# Fitting a nanobody to a DUF1653 protein

A surface that mixes oily side chains with charged and polar ones poses an awkward problem. A binder has to push water aside to reach it, and every polar group it buries needs a new partner. Here that surface belongs to a DUF1653 domain-containing protein from Clostridium botulinum, and the binder is a 120-residue nanobody. All the structures and binding changes below are computed predictions, not laboratory observations.

The target sequence: MKREIVCPAIYRHFKHSKDGVLNNYLYATMFISKPISEYENILNDLFNTIGVNIIAVRLTEDECNITLFEKEEQYYHNPKDSDEALIIYKALYDCSKFPYARPLNMFASEVDKEKYPEVQQKYRFEMVKY

The starting nanobody: QVQLQESGGGLVQPGGSLRLSCAASGFTVKNTYMYWVRQAPEKGLEWVSTISSSSSKIYYKDSVKGRFTVSRDNAKNTLYLQMNSLKPEDAAQYYCAADVERDDPFGFYRGQGTQVTVSS

In silico complex, binder last:
């Protein structure tokens, strides 16, 4: 079942309150990137200055930087970097130079209640309401 | 200052081979994707190949797969393109490009290029 993730929005990681210590594990979601089957075409547009911008992000699962492509406010990546949609987000508690990227479904997943039985938060990241 | 300088172009017959080099200076190549791009006369720029900083992710345009091999030597800050089984449609000015690790709207640098001519 797909959970919808809002961009832009502020999300709280469940370890924010895990041990009763207040910490500010807050993140701002930015956008969702999707793998593009026409990778060659978007690169041709980029090199010909046809409305394509690049964004460097840190892919958390591989701990490497990858390139995203923005065209008409839509965001894309090479499927060989990830064959899944990626959520792009920044930590609000540090001065990281790059936004993070991880598979959207992983960001949207539930807390493992067998491992963390005291956690009341259902999802690993929950949107902050105010 | 970021600089990229291509070399190794020349004239070959169809079916021949060439090895292009691109010397990079003025930036740290860590976490930097590098590219080969080409331009035929009266045509736009055309992407050819991409290689990640560790060489673990390598991509080719479909028409060159199996004929071209991209590689890099990070100790020498050099990008290579081995071109085999060259066809007339491969004739072009070849450029290397780097996605320099900066938050720049035009985050690519490319060199002056090197000419590849394929004639029967």
């Amino acid at each position: 079942m797909k959970r919808e993730i809002v961009c832009p929005a502020i999300y709280r990681h469940f370890k924010h309150s895990k041990d009763g210590v207040l910490n500010n594990y807050l993140y701002a979601t930015m956008f969702i990137s999707k793998p593009i089957s026409e990778y060659e075409n978007i690169l041709n547009d980029l090199f010909n200055t046809i409305g394509v911008n690049i964004i460097a992000v840190r892919l958390t699962e591989d701990e490497c930087n990858i390139t995203l492509f923005e065209k008409e406010e839509q965001y894309y990546h090479n499927p060989k970097d990830s064959d899944e949609a990626l959520i792009i987000y920044k930590a609000l508690y540090d001065c990281s130079k790059f936004p993070y990227a991880r598979p959207l479904n992983m960001f949207a997943s539930e807390v493992d209640k067998e491992k963390y039985p005291e956690v009341q938060q259902k999802y690993r990241f929950e949107m902050v309401k105010y | 200052q970021v600089q990229l300088q291509e070399s190794g172009g020349g004239l070959v017959q169809p079916g021949g081979s060439l090895r292009l080099s691109c010397a990079a200076s003025g930036f740290t190549v860590k976490n930097t994707y590098m590219y080969w791009v080409r331009q035929a006369p009266e045509k736009g720029l055309e992407w050819v190949s991409t290689i990640s900083s560790s060489s673990s992710k390598i991509y080719y345009k479909d028409s060159v797969k199996g004929r071209f091999t991209v590689s890099r030597d990070n100790a020498k800050n050099t990008l290579y393109l081995q071109m085999n089984s060259l066809k007339p449609e491969d004739a072009a000015q070849y450029y290397c490009a780097a996605d320099v690790e900066r938050d720049d709207p035009f985050g690519f640098y490319r060199g002056q290029g090197t000419q590849v001519t394929v004639s029967s």

Residues are numbered sequentially along each chain, not by an antibody scheme. Mutations are always in the binder, whose variable loops are CDR1, CDR2 and CDR3. Each design is built on the best one so far, the template, and compared with it.

## The binder's CDR1 and CDR2

The starting nanobody has no reliable modelled position on the target, so its residues have no contacts to describe. Does N31T/Y35T, in CDR1, make it bind more tightly or more loosely? More loosely, by prediction. This design has no settled position either, which leaves the loss unexplained.

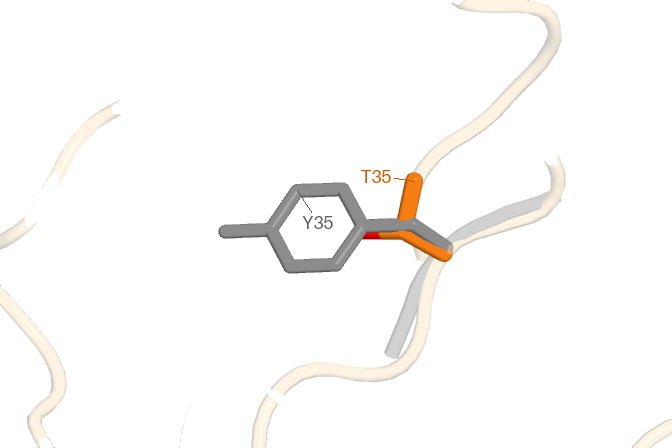
Y35T, with the old binder laid onto the new pose, the old side chain gray and the new orange; target residues, blue in close-ups, are too distant to appear. Here and below, any dashes link polar atoms that lie close in one sampled model; a bond that most other predictions lack is treated as absent in the text.

What is the likely effect of Y33D/G107K, which adds charges to CDR1 and CDR3? A predicted loss in binding, again with no dependable structure to interpret.

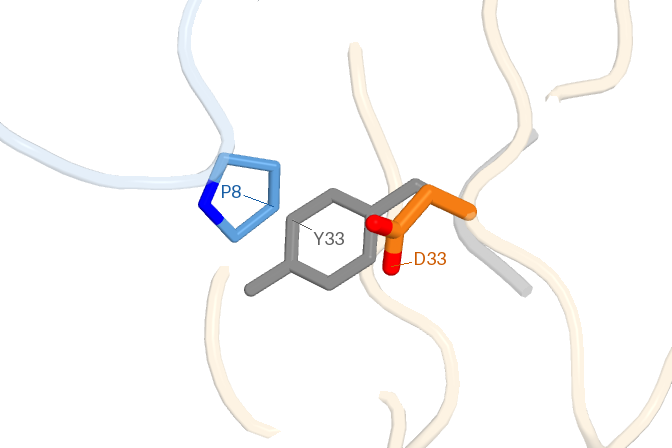
Y33D near target P8, with the old binder overlaid on the new pose.

Would skipping Y35V/F108L, which removes aromatic rings from CDR1 and CDR3, mean missing a better binder? No, computed binding declines, and the placement stays uncertain.

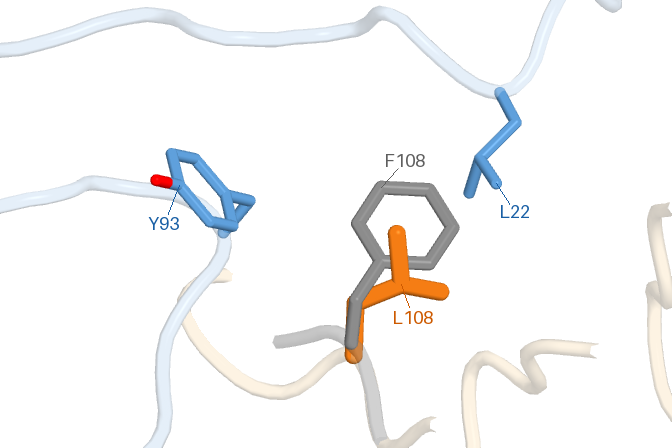
F108L near target L22 and Y93, with the old binder overlaid on the new pose.

Does Y35I/Y59E, replacing tyrosines in CDR1 and CDR2, tighten or loosen binding? It is predicted to loosen it, still without a trustworthy pose. Every design lacking Y35 has slipped so far, though each carries another mutation too.

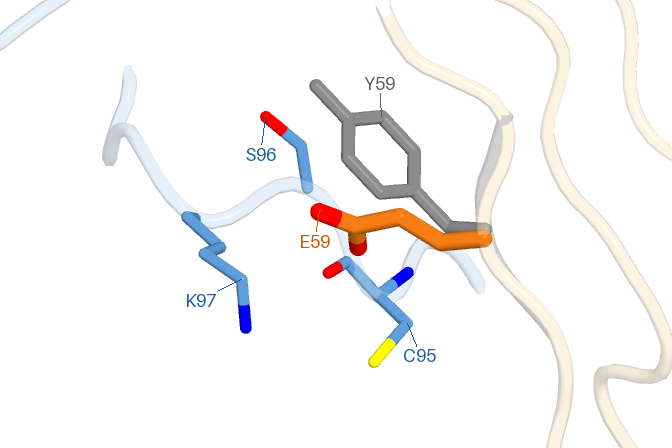
Y59E near target C95, S96 and K97, with the old binder overlaid on the new pose.

What should we expect from I58E/Y59K, which sets opposite charges side by side in CDR2? Weaker modelled binding, with no reliable contacts to say why. The starting sequence remains the template.

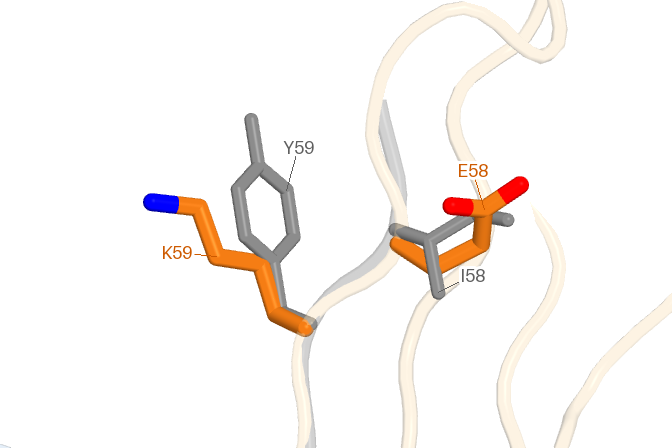
I58E/Y59K, with the old binder overlaid on the new pose and no target residue near enough to draw.

## CDR3 and the target's strands

Would we miss a better binder by passing over K57I/D99K, in CDR2 and CDR3? No, predicted binding is about the same, and the template stays. Contacts do emerge, with binder I57 against target K80 and binder K99 against target I54, but they bring no evident advantage.

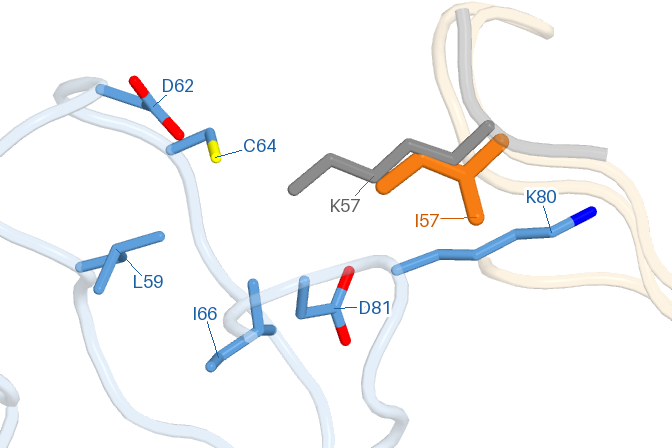
K57I among target L59, D62, C64, I66, K80 and D81.

Is binding tighter or looser with D99F/F106L, both in CDR3? Neither: it is modelled as roughly equal, and the pair is not kept. Both new side chains rest on target I54, and F99 also meets target L46, so merely reaching this oily patch seems insufficient.

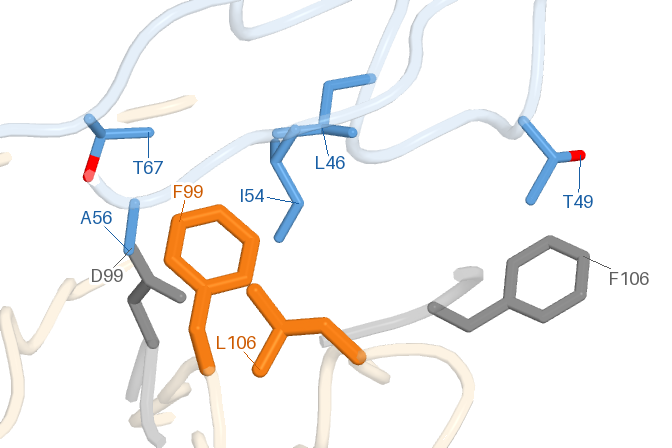
D99F/F106L with target L46, T49, I54, A56 and T67.

What is E101I/F108L, also in CDR3, likely to do? It gives a large predicted gain and becomes the template. Binder I101 lies against target strand residues A56 and N65, while binder L108 meets L46 and F47 on a target helix.

Isoleucine is cheaper to bury than glutamate, and leucine suits those nonpolar helix residues, which may explain the gain. Neither mutation can take sole credit, and F108L has already appeared in a losing design alongside Y35V.

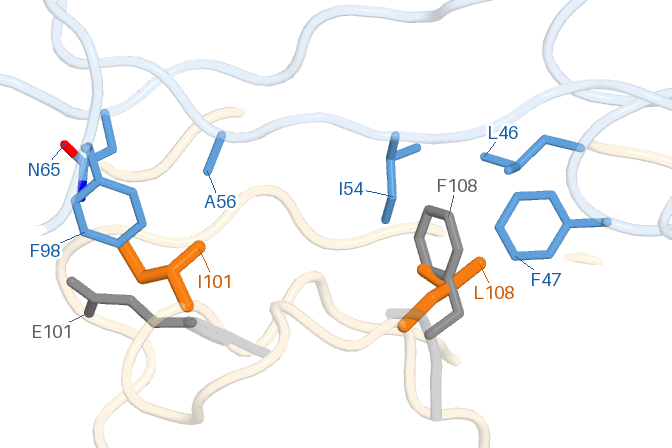
E101I/F108L with target L46, F47, I54, A56, N65 and F98.

## The polar residues around target T67 and K80

In this template, binder Y33 hydrogen-bonds to target D81. Binder K57 forms salt bridges with target D62 and D81 and hydrogen-bonds to the backbone of target K80. Would dropping Y33D/K57Y cost us a better binder? No, computed binding hardly moves, so the template stands.

D33 has no lasting contact, while Y57 keeps the packing and backbone bond at target K80. The lost polar links may be worth little against competing water, or the mutations may offset each other.

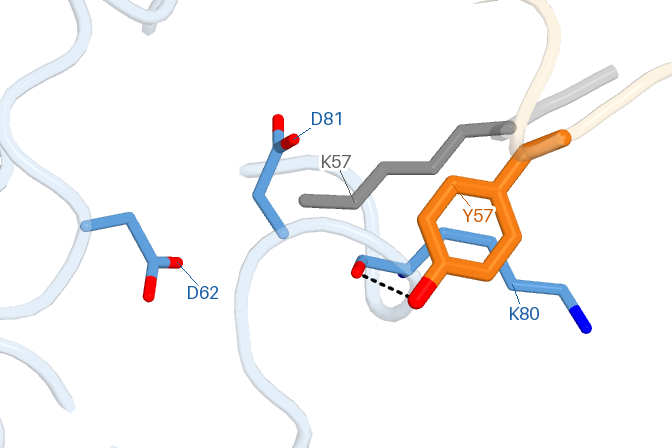
K57Y beside target D62, K80 and D81.

Binder D99 hydrogen-bonds to target T67, and binder I101 covers target A56 and N65. Does D99Y/I101H bind more tightly or more loosely? More loosely, the prediction says, and it is set aside.

Y99 reaches target I54 but gives up the hydrogen bond, and H101 finds no steady partner. Elsewhere, binder Y33 and T50 lose their bonds to target D81 and Y39 respectively, binder Y59 gains one to D81, and binder K65 approaches the similarly charged target K80. The two rings probably shift the whole fit.

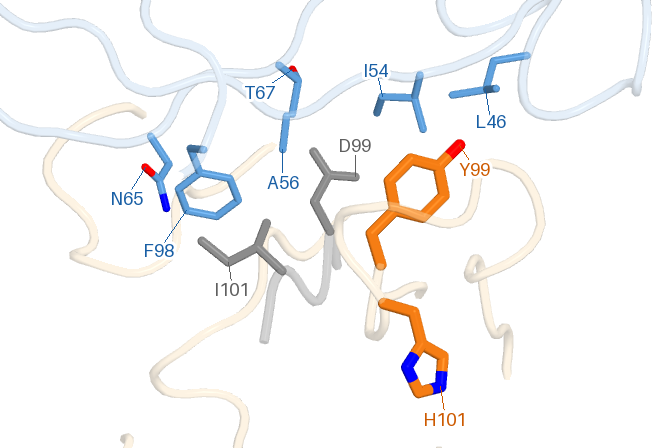
D99Y/I101H with target L46, I54, A56, N65, T67 and F98.

Binder Y59 touches target Y39, N78 and K80, hydrogen-bonding to N78, while binder F106 lies along target I54, I55 and A56. What is the likely effect of Y59D/F106L? A predicted gain, and both mutations enter the template.

D59 keeps the hydrogen bond and adds a salt bridge to target K80, and L106 covers the same strand residues as before. The benefit could come from the charge pairing, a better fit for leucine, or both.

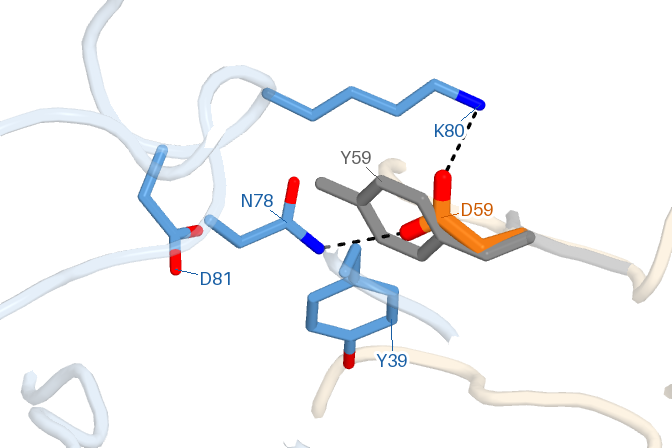
Y59D with target Y39, N78, K80 and D81.

## The helix carrying target L43 and F47

Binder Y35 leans on target L43 and F47, and binder D59 pairs with target K80. Would leaving out Y35R/D59K mean missing an improvement? No, predicted binding falls sharply, and no reliable pose survives. Plausibly, arginine brings charge onto an oily surface while lysine repels K80, though their effects cannot be separated.

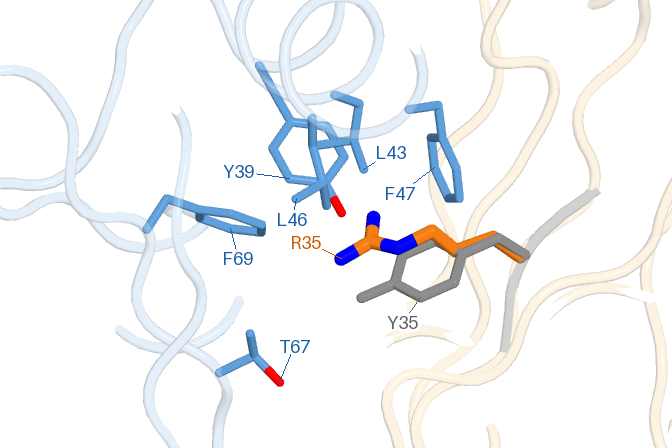
Y35R, laid onto the earlier design's pose, with target Y39, L43, L46, F47, T67 and F69.

Binder L108 shares that helix with Y35, covering target L46 and F47. Is Y35L/L108E a tighter or looser binder? Far looser in the model, which again cannot place it with confidence, so the template holds. Burying glutamate here is probably costly, and leucine at 35 may lack tyrosine's reach.

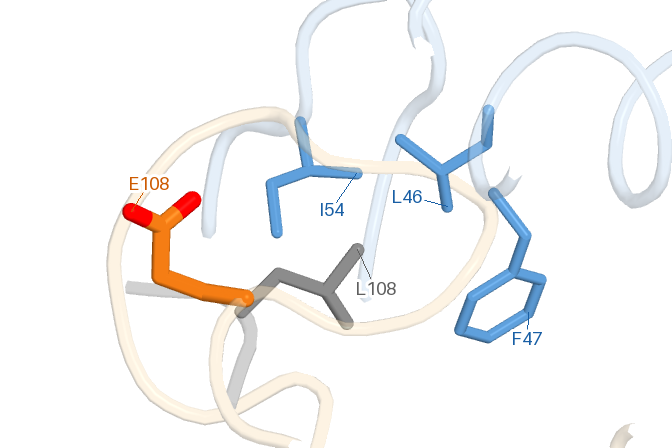
L108E, laid onto the earlier design's pose, with target L46, F47 and I54.

## Along the CDR3 loop

Binder D104 and P105 make no persistent contact with the target. What does D104G/P105E do? It improves predicted binding and is carried forward. G104 only grazes target F98 and E105 has no steady partner, so contacts do not explain the gain. Adding glycine and removing proline may let the loop settle more comfortably.

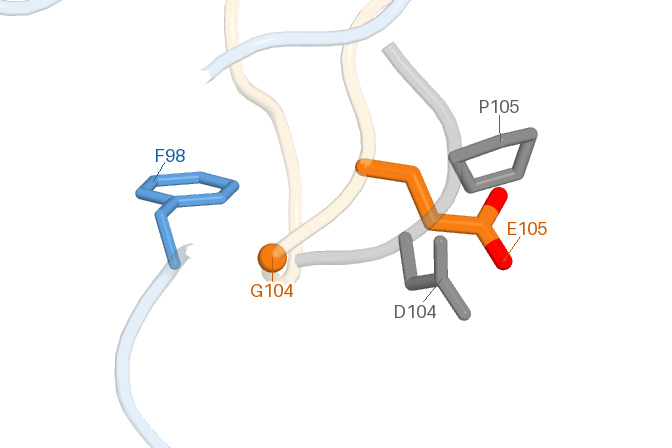
D104G/P105E near target F98.

Binder L106 lies along target I54, I55 and A56, and binder G107 just brushes I54. Would omitting L106F/G107F lose us a better binder? No, modelled binding declines, and the template is unchanged. F106 adds target T67 to its contacts, but F107 still only skims I54. The rings may add more bulk than useful packing, or the loop may need glycine's flexibility.

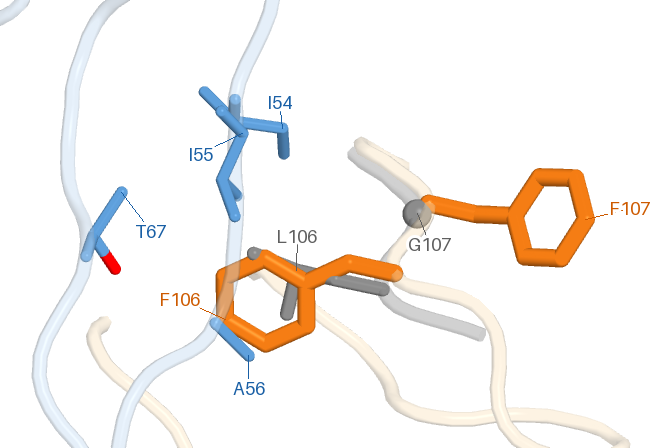
L106F/G107F with target I54, I55, A56 and T67.

Binder A97 touches target F47, and binder I101 now rests on target F98. Does A97S/I101V strengthen or weaken binding? Neither: it is predicted to bind about as well, and is not adopted. Both residues keep their partners, suggesting some tolerance for small changes.

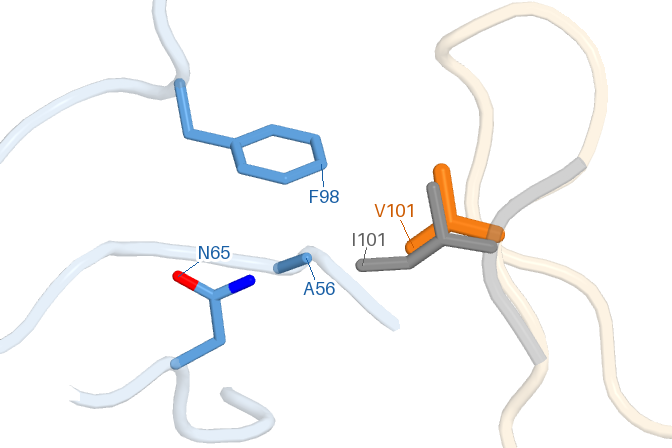
I101V with target A56, N65 and F98.

## CDR2 and target N78 to D81

Binder S52 has no stable contact, while binder D59 touches target Y39, hydrogen-bonds to N78 and forms its salt bridge with K80. What is the likely effect of S52L/D59Y? A gain in computed binding, making this the template.

L52 settles against target N78 and K80. Y59 spreads over target Y39, N78, P79 and K80 and hydrogen-bonds to the K80 backbone. Target E40 also gains a bond to the backbone of binder D62 and is no longer close to the like-charged binder E46, while binder K57 loses its salt bridge with target D62.

Broader packing may outweigh the lost charge pairs. Since swaps in both directions at 59 accompany predicted gains, the partner mutations may matter more than the choice between tyrosine and aspartate.

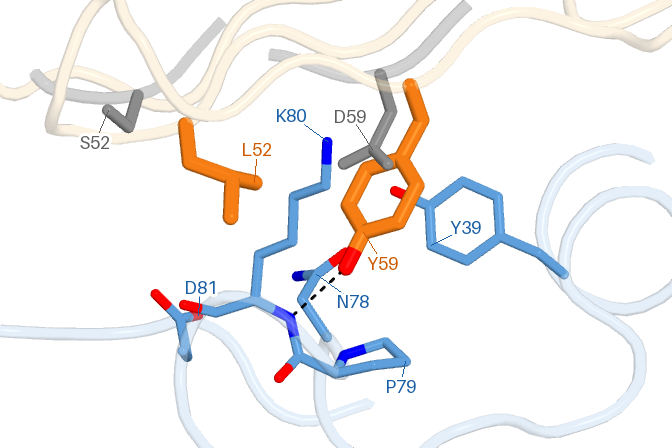
S52L/D59Y with target Y39, N78, P79, K80 and D81.

## The whole interface

That design is the best overall, predicted to bind far better than the start and with a confidently modelled interface. It carries S52L/E101I/D104G/P105E/F106L/F108L, with position 59 back to its original tyrosine.

Its sequence: QVQLQESGGGLVQPGGSLRLSCAASGFTVKNTYMYWVRQAPEKGLEWVSTILSSSSKIYYKDSVKGRFTVSRDNAKNTLYLQMNSLKPEDAAQYYCAADVIRDGELGLYRGQGTQVTVSS

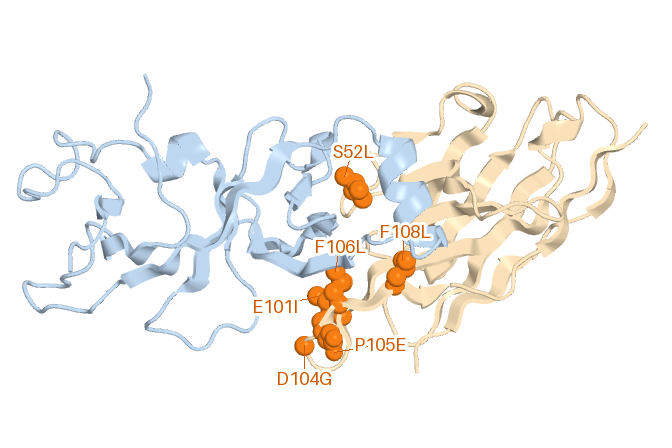
The final complex, with the target pale blue, the binder pale orange and side chains that differ from the start as orange spheres.

The predictions favor a binder that covers the target's oily helix and strand with uncharged side chains. Binder Y35 and L108 cover target L43, L46 and F47, supported by binder A97 and framework residues V37, L45 and W47. Leucine at binder 106 suits target I54 to A56, and isoleucine or valine at 101 suits target F98. Glycines at 104 and 107 accompany the better designs.

Around that core, the favored binder combines packing with hydrogen bonds. Its L52, K57 and Y59 gather around target K80, while its Y33, T50 and D99 bond to target D81, Y39 and T67 respectively.

Because mutations come in pairs, the warnings are inferences. The predictions argue against replacing binder Y35, putting a charge at 108 or lysine at 59, and crowding CDR3 with rings at both 99 and 101 or both 106 and 107.